# Fitting a minibinder to a Bacillus group-specific protein

The surface this binder covers runs from a helix-and-loop region of the target, a Bacillus group-specific protein, onto neighbouring strands. It mixes hydrophobic patches with aromatic rings and acidic side chains. The binder is a helical protein of 89 residues. Every structure and binding effect here comes from computation, not measurement.

Target sequence: MKLYFKDIHLGDISNANGDGFWMYGDINFTNNISDFKEFLNKMVDENNPSLDDVNPILLDENNWFVSKNDQLEGIGIPAVYFDSNEIEWRWR

Starting binder: SEEEKRREEEEFRKIVGEFQRLLARLAKIKDEEKFADFYARIRARILRARRDLEESEFSEEFKERFKAHLIKFEVLAYKVRHELRKAQQ

Here is the predicted structure of the unmutated complex.
């Protein structure tokens, strides 16, 4: 599986598991992740309440995808953990 | 109007506080079955809040801001579940 924002490949997902709707796995990032790292860290930071400075296209769930068998499937905005190279998402 | 903006800001703070408390309670649950039940309740509450927001008479600016924070609360609920899963490994 591969993580996308619009048509931008952000990483390769391995060891995907879950209950069929809620998914988790390991992620190996591409160089494209650098422009998204601040946003994705902010989304899992319970101590930073403000989203006022966030580019609204990043917050549009319709822009987030996981490819499955080379077909893009819509997801909610994922939880990404850069300290452990892990990802969680739900299907849309 | 300025009064509408104050009402919007108060509603925003109220809901943010509610979800912060719900996530804190979720994080204290160690029993897997009770955790799953409460997690499902938080998720249902988020979905209801998103629907109520879409149907509300609040400004579009407020709806976008509030929706963004509801999305963040969903992501933070994944994080709580992630931390429980890691603790069990």
């Amino acid at each position: 599986m591969k993580l996308y924002f619009k048509d931008i490949h952000l990483g390769d997902i391995s060891n995907a598991n879950g209950d069929g709707f809620w998914m988790y796995g390991d992620i190996n990032f591409t160089n494209n992740i650098s422009d998204f790292k601040e946003f994705l860290n902010k989304m899992v930071d319970e101590n930073n309440p403000s989203l006022d400075d966030v580019n609204p296209i990043l917050l549009d769930e319709n822009n987030w995808f996981v490819s499955k068998n080379d077909q893009l499937e819509g997801i909610g905005i994922p939880a990404v953990y850069f300290d452990s190279n892990e990802i969680e998402w739900r299907w849309r | 109007s300025e009064e509408e903006k104050r009402r919007e800001e108060e509603e925003f703070r109220k809901i943010v506080g509610e979800f912060q408390r719900l996530l804190a309670r979720l994080a204290k649950i160690k029993d897997e079955e009770k955790f799953a039940d409460f997690y499902a309740r938080i998720r249902a509450r988020i979905l209801r809040a998103r629907r109520d927001l879409e149907e509300s008479e609040f400004s579009e600016e407020f709806k976008e801001r509030f929706k963004a924070h509801l999305i963040k609360f969903e992501v933070l609920a994944y994080k709580v579940r992630h931390e429980l899963r890691k603790a069990q490994q």

The binder's third helix makes most of the starting contacts, with some from the second. Below, target residues are always marked as such, and all others belong to the binder. Each step is built on, and compared with, the best design so far.

## Step 1

Is complex formation predicted to be favoured or disfavoured by R43Q/H69K/K72D?

Result: Strongly disfavoured, so the starting design stays.

No reliable pose emerges, leaving only the old contacts as clues. Arg43 rests against target Phe21 and Trp22, and His69 hydrogen-bonds to the backbone of target Pro49. Lys72 donates hydrogen bonds to the backbone of target Lys42, Asp45 and Asn48. A short, negative aspartate cannot do that job, making it a plausible culprit.

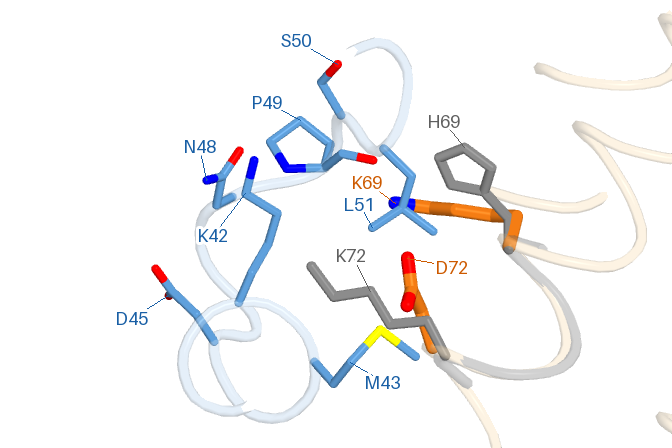
K72D and H69K laid onto the earlier pose near target Lys42, Asp45, Asn48 and Pro49, with old side chains gray, new ones orange and target residues blue. In every panel, a dashed line is a polar contact in that particular model; the text counts only contacts that most of the models share.

## Step 2

Would R65N/A68I/H82W set this binder back in the model?

Result: Yes, predicted binding worsens greatly.

On helix 3, Arg65 only grazes target Asp52, Ala68 sits against target Leu59, and His82 packs on target Tyr81 while hydrogen-bonding to target Glu86. The variant cannot be placed with confidence. Isoleucine and tryptophan may both be too bulky for their sites.

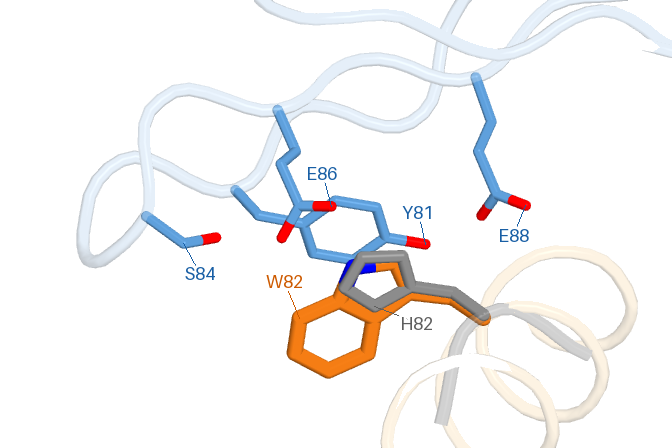
H82W beside target Tyr81, Ser84, Glu86 and Glu88.

## Step 3

What is the computed effect of A68L/V75A/L76M on binding?

Result: Negative, and strongly so.

Val75 normally lies against target Met43, Ile77 and Ala79, with Leu76 beside it on target Val44 and Glu46. The new side chains are all hydrophobic, yet the binding mode becomes uncertain. Shape probably matters: alanine could leave a gap at 75, while leucine could crowd position 68.

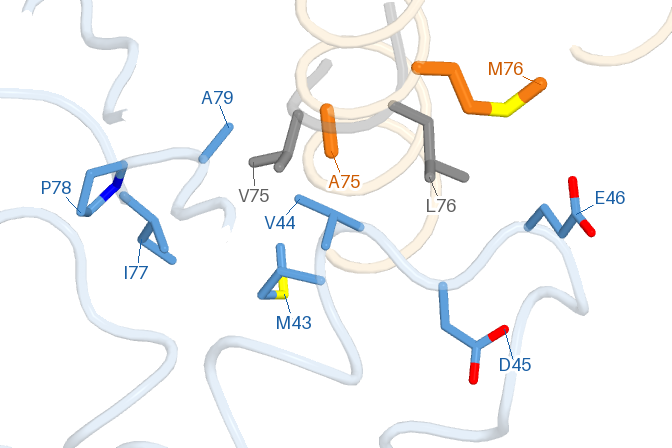
V75A and L76M near target Met43, Val44, Glu46, Ile77 and Ala79.

## Step 4

What is the expected affinity change for A68L/H69Q/E74L/L76I?

Result: A large decrease.

Leucine at 74 cannot keep the salt bridge that Glu74 makes to target Arg90. The other replacements alter side chains that meet target Leu59, Leu51 and Val44. Without a trustworthy pose, their contributions cannot be separated.

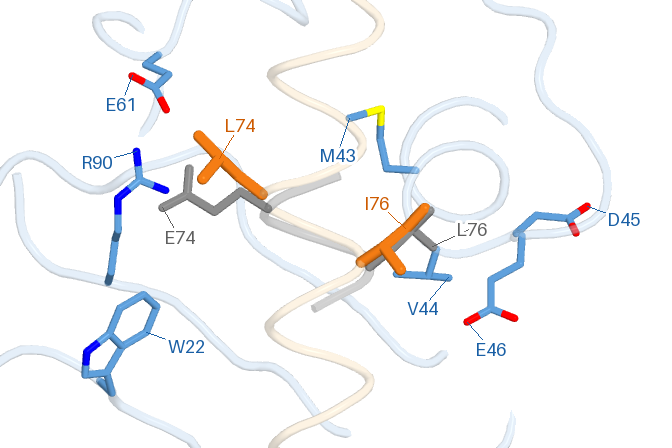
L76I and E74L with target Val44, Glu46, Glu61 and Arg90.

## Step 5

Is L76R/R81I predicted to hurt binding?

Result: Yes, badly.

Arg81 only brushes target Asp19 and Trp22, so the change at Leu76 is the likelier cause. Arginine might seem a good partner for target Glu46, but it also puts charge where leucine covers hydrophobic target Val44. The model finds no convincing arrangement for the complex.

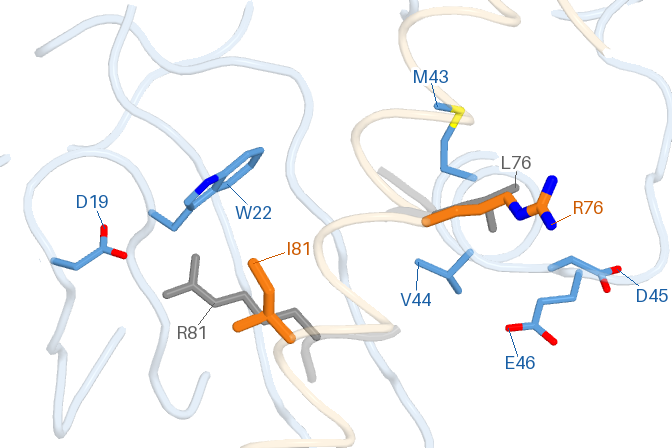
L76R and R81I near target Asp19, Trp22, Val44 and Glu46.

## Step 6

How does R43E/R50M/H82R compare with the best design so far in predicted binding?

Result: It probably matches it, and the replacements are not kept.

On helix 2, Glu43 gives up the packing on target Phe21 and Trp22, and Met50 gives up a salt bridge to target Glu61. Both changes also remove positive charge from near target Arg90. Arg82 keeps the packing on target Tyr81, hydrogen-bonds to target Ser84 and forms a salt bridge with target Glu86. Gains and losses may cancel.

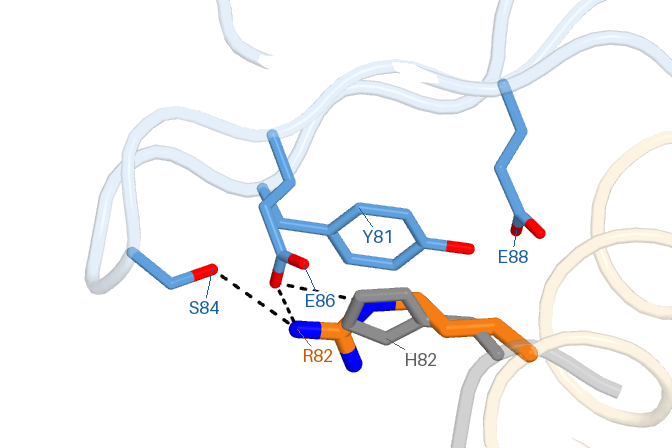
H82R among target Tyr81, Ser84, Glu86 and Glu88.

## Step 7

Does the model favour or disfavour complex formation with K72M/V75A?

Result: It strongly disfavours it.

Methionine resembles the greasy stem of Lys72, which lies along target Met43 and Leu51, but lacks the amino group that bonds to the target's backbone. Alanine again shrinks Val75. Either loss could explain why no dependable pose appears.

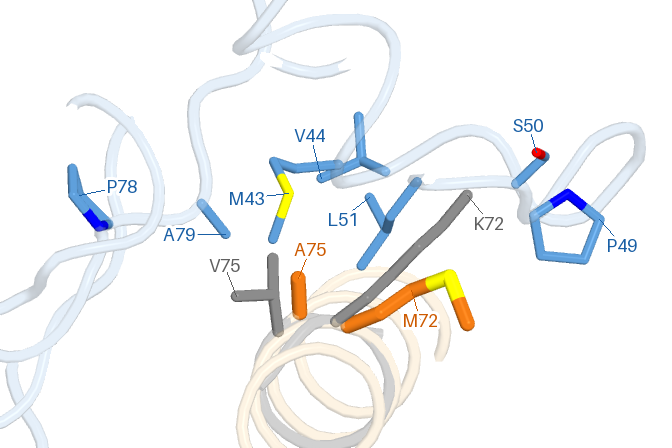
K72M and V75A near target Met43, Pro49, Leu51 and Ala79.

## Step 8

Would Y39T/R43K/V75T/K86R be a move backward in the predictions?

Result: Yes, modelled binding worsens, though less drastically than in step 7.

Thr75 is about valine's size but polar. It keeps contact with target Met43 and Ala79 and loses target Ile77. Thr39 packs on target Trp22, Lys43 loses target Phe21, and Arg86 keeps the salt bridge to target Glu86 but not the packing. A hydroxyl in the hydrophobic patch may account for part of the decline.

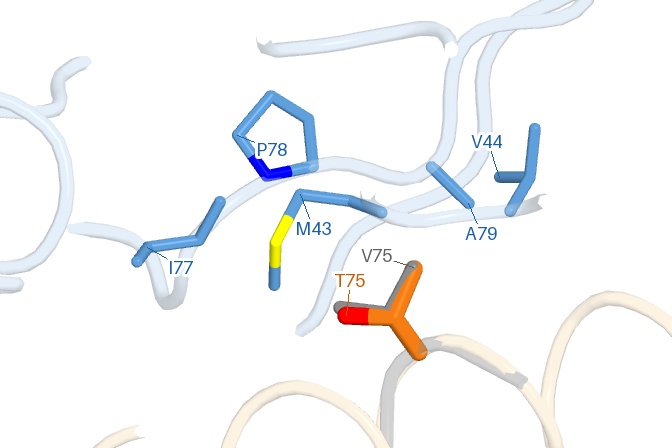
V75T against target Met43, Ile77 and Ala79.

## Step 9

What verdict describes the predicted effect of L76H/R81N/H82R on binding?

Result: Negative, by a wide margin.

His76 only skims the target loop and helix end where leucine packed, and Lys79 loses its packing and backbone hydrogen bond with target Val44. Asn81 makes no lasting contact. Arg82 forms salt bridges to target Glu86 and Glu88. Since that arginine was tolerated in step 6, suspicion falls mainly on His76.

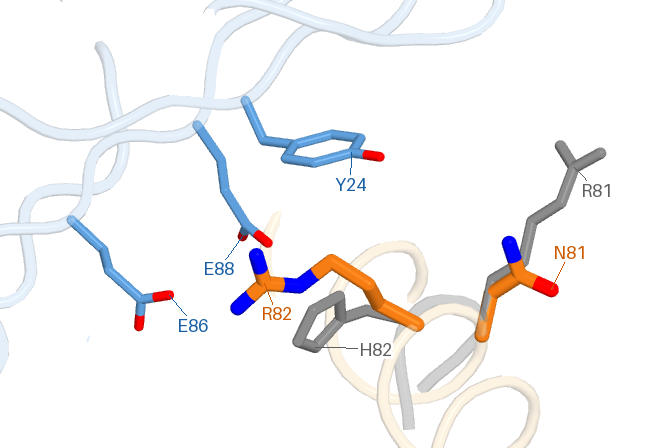
H82R and R81N near target Tyr24, Glu86 and Glu88, with the old binder laid onto the new pose.

## Step 10

What affinity change is expected from Y39F/Y78A?

Result: An increase, and this becomes the best design so far.

Tyr39 on helix 2 hardly reached target Trp22, whereas Phe39 packs on both it and target Phe21. On helix 3, Ala78 keeps contact with target Trp22 but gives up tyrosine's contacts with target Ala79 and Glu88. Phe35 and Ala77 now reach the tryptophan too, while Arg50 loses its salt bridge to target Glu61. Removing a large ring may let the helices settle around target Trp22, but neither replacement is tested alone.

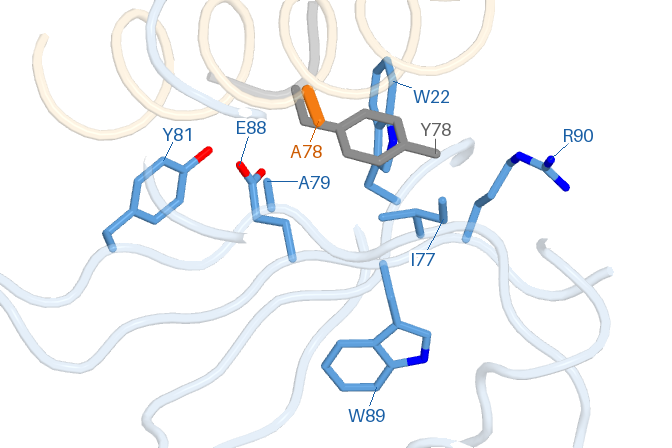
Y78A near target Trp22, Ala79, Tyr81 and Glu88.

## Step 11

Does E32P/A36K/R50K/A77L hurt binding in the model?

Result: No, it helps, and all four replacements are carried forward.

Pro32 on helix 2 removes a negative charge from beside target Asp19, which may relieve repulsion. Lys36 stays out of contact, Lys50 approaches the like-charged target Arg90, and Leu77 loses alanine's contact with target Trp22. Elsewhere, Arg43 gains packing on that tryptophan as Phe35 and Ala78 lose it, and Ala68 and His69 pack on target Leu59 and Leu51, respectively. These mixed changes only partly explain the gain.

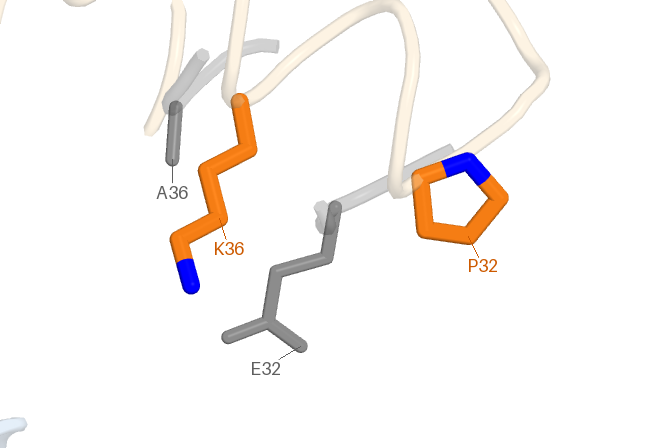
E32P and A36K, with the old binder laid onto the new pose and no target residue close enough to draw.

## Step 12

How does E4M/R43D measure up to the best design so far in computed binding?

Result: It is probably level, so the step 11 design stays.

Position 4 on helix 1 is out of contact before and after. Asp43 turns a like-charge pairing with target Arg90 into a salt bridge and hydrogen-bonds to target Trp22. However, arginine's aromatic packing goes, as does the salt bridge from Arg65 to target Asp52. Better charge matching brings no net benefit here.

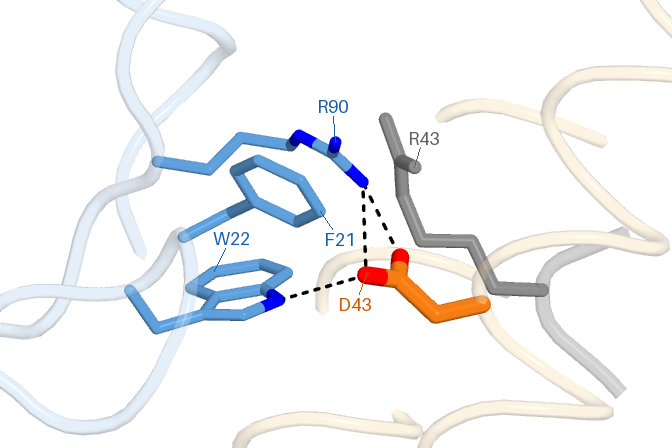
R43D beside target Phe21, Trp22 and Arg90.

## Step 13

Is the computed complex favoured or disfavoured by K28A/A40N/F66I?

Result: Favoured, and these replacements join the best design so far.

The positions lie on helices 1, 2 and 3, and none touches the target steadily before or after. Lys50 no longer sits close to target Arg90, and Ala68 loses target Leu59. The contacts offer no clear explanation, though a shift within the binder's own fold is possible.

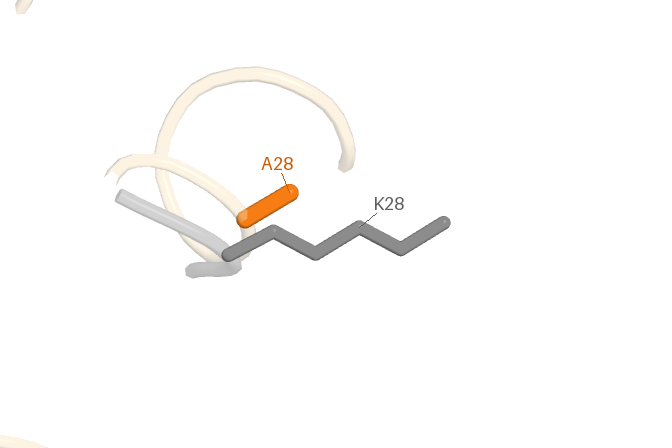
K28A, with no target residue near enough to be shown.

## Step 14

Would E10A/K67L cost the binder ground in predicted binding?

Result: No, it is more like standing still, and the pair is not kept.

Both replacements swap a charged side chain for a nonpolar one, on helices 1 and 3. Neither position holds a contact with the target in either form, which fits the lack of effect.

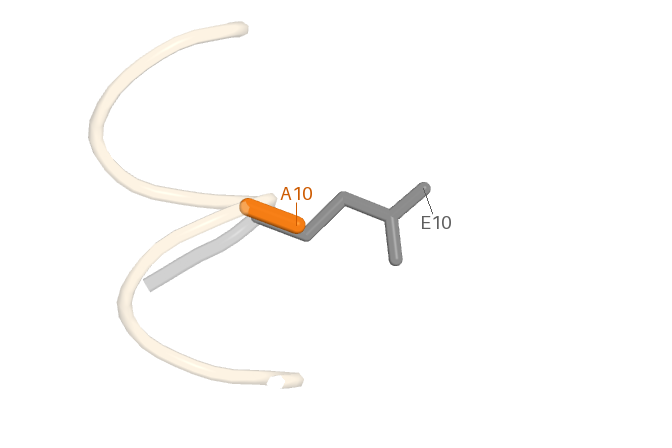
E10A, with no target residue within drawing range.

## Step 15

How does R43Q/H69N/L76I/A78P affect modelled binding?

Result: Negatively, and by a lot.

Gln43 trades aromatic packing for a hydrogen bond to target Trp22. Asn69 only grazes target Leu51, and Ile76 keeps target Glu46 but loses target Val44. Pro78 touches target Trp22 and Glu88, yet proline lacks the backbone NH a helix needs and may distort helix 3. Consistent with that, Arg81 and Arg85 lose their packing on target Trp22 and Tyr24, respectively.

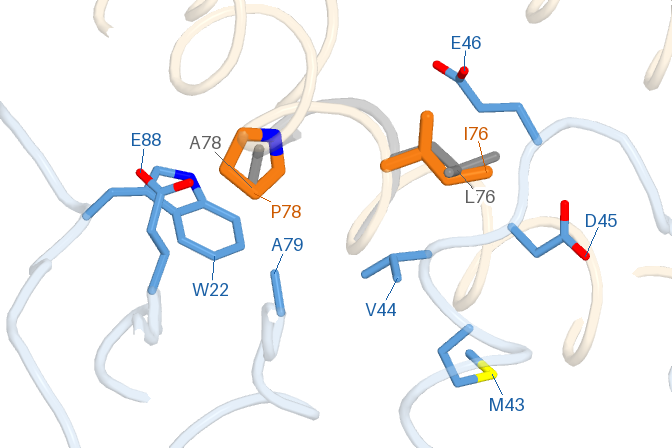
A78P and L76I near target Trp22, Val44, Glu46 and Glu88.

## Step 16

What change in affinity is expected for F12L/G17A?

Result: None to speak of, so the step 13 design stays.

Both positions are on helix 1, out of contact with the target. Alanine generally suits a helix better than glycine, and Lys72 gains a hydrogen bond to the backbone of target Asn48, but neither yields a clear advantage.

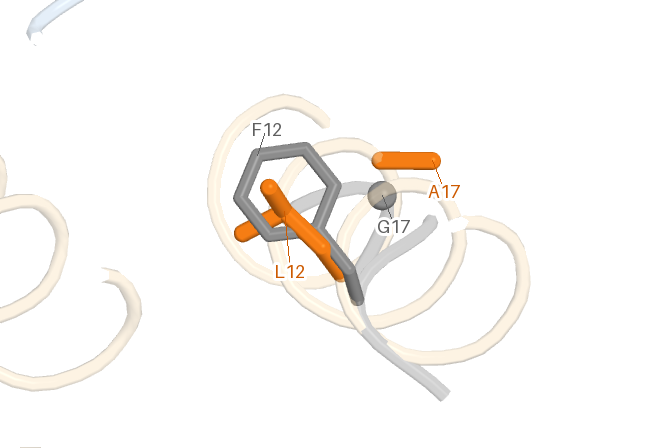
F12L and G17A, with no target residue close enough to appear.

## Step 17

Is E33K/F38K expected to hurt binding?

Result: No, predicted binding is essentially unchanged, and the pair is set aside.

These helix 2 lysines add positive charge, but like the residues they replace, they make no steady contact. They probably lie too far from the target's acidic side chains to matter.

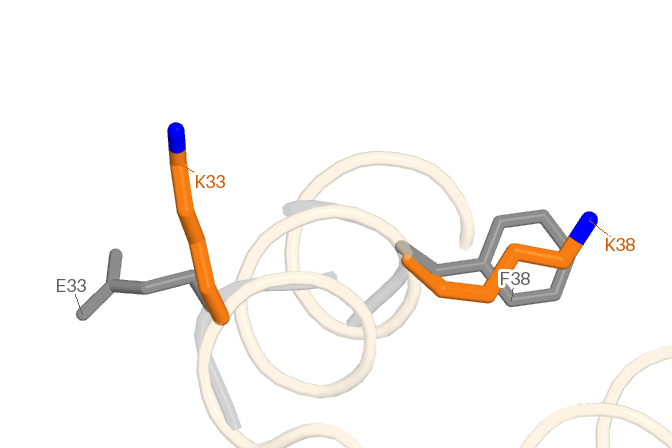
E33K and F38K, with no target residue nearby to draw.

## The best design

The step 13 design is the best overall, with a confidently modelled interface and far better predicted binding than the start. It carries K28A/E32P/A36K/Y39F/A40N/R50K/F66I/A77L/Y78A.

Final binder: SEEEKRREEEEFRKIVGEFQRLLARLAAIKDPEKFKDFFNRIRARILRAKRDLEESEFSEEFKERIKAHLIKFEVLLAKVRHELRKAQQ

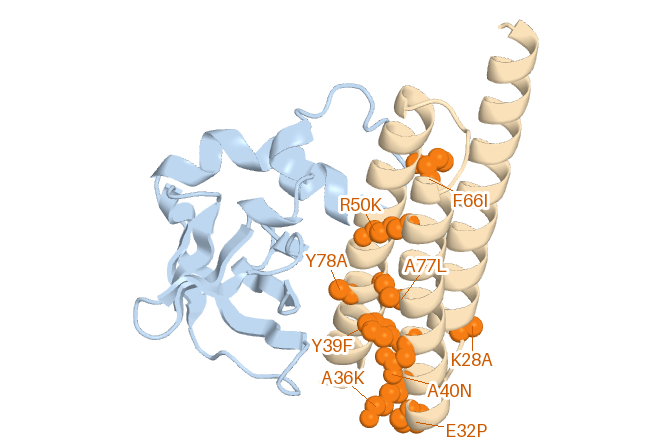
The whole final complex, with the target pale blue, the binder pale orange and side chains that differ from the start as orange spheres.

## What this target wants

The predictions favour keeping the centre of helix 3 intact. That means hydrophobic Val75 on target Met43, Ile77 and Ala79, Leu76 on target Val44, and Ile71 on target Leu59 and Ile77. Lys72 and Lys79 flank this patch, packing with their stems and hydrogen-bonding to the target's backbone, while small Ala68 and His69 cover target Leu51. Every variant altering 68, 69, 72, 75 or 76 fares worse, although each also carries other replacements.

Around the rim, the modelled interface pairs opposite charges: Arg65 with target Asp52, Glu74 with target Arg90, Lys79 with target Glu46, Arg81 and Arg85 with target Glu88, and Lys86 with target Glu86. Near target Trp22, the predictions favour phenylalanine at 39 together with alanine at 78. Position 43 can accept an acid, and 82 can accept arginine, without evident gain.

The predictions suggest avoiding bulk at 68, loss of the lysine at 72, a smaller or polar residue at 75, replacement of Leu76, and proline in the middle of helix 3.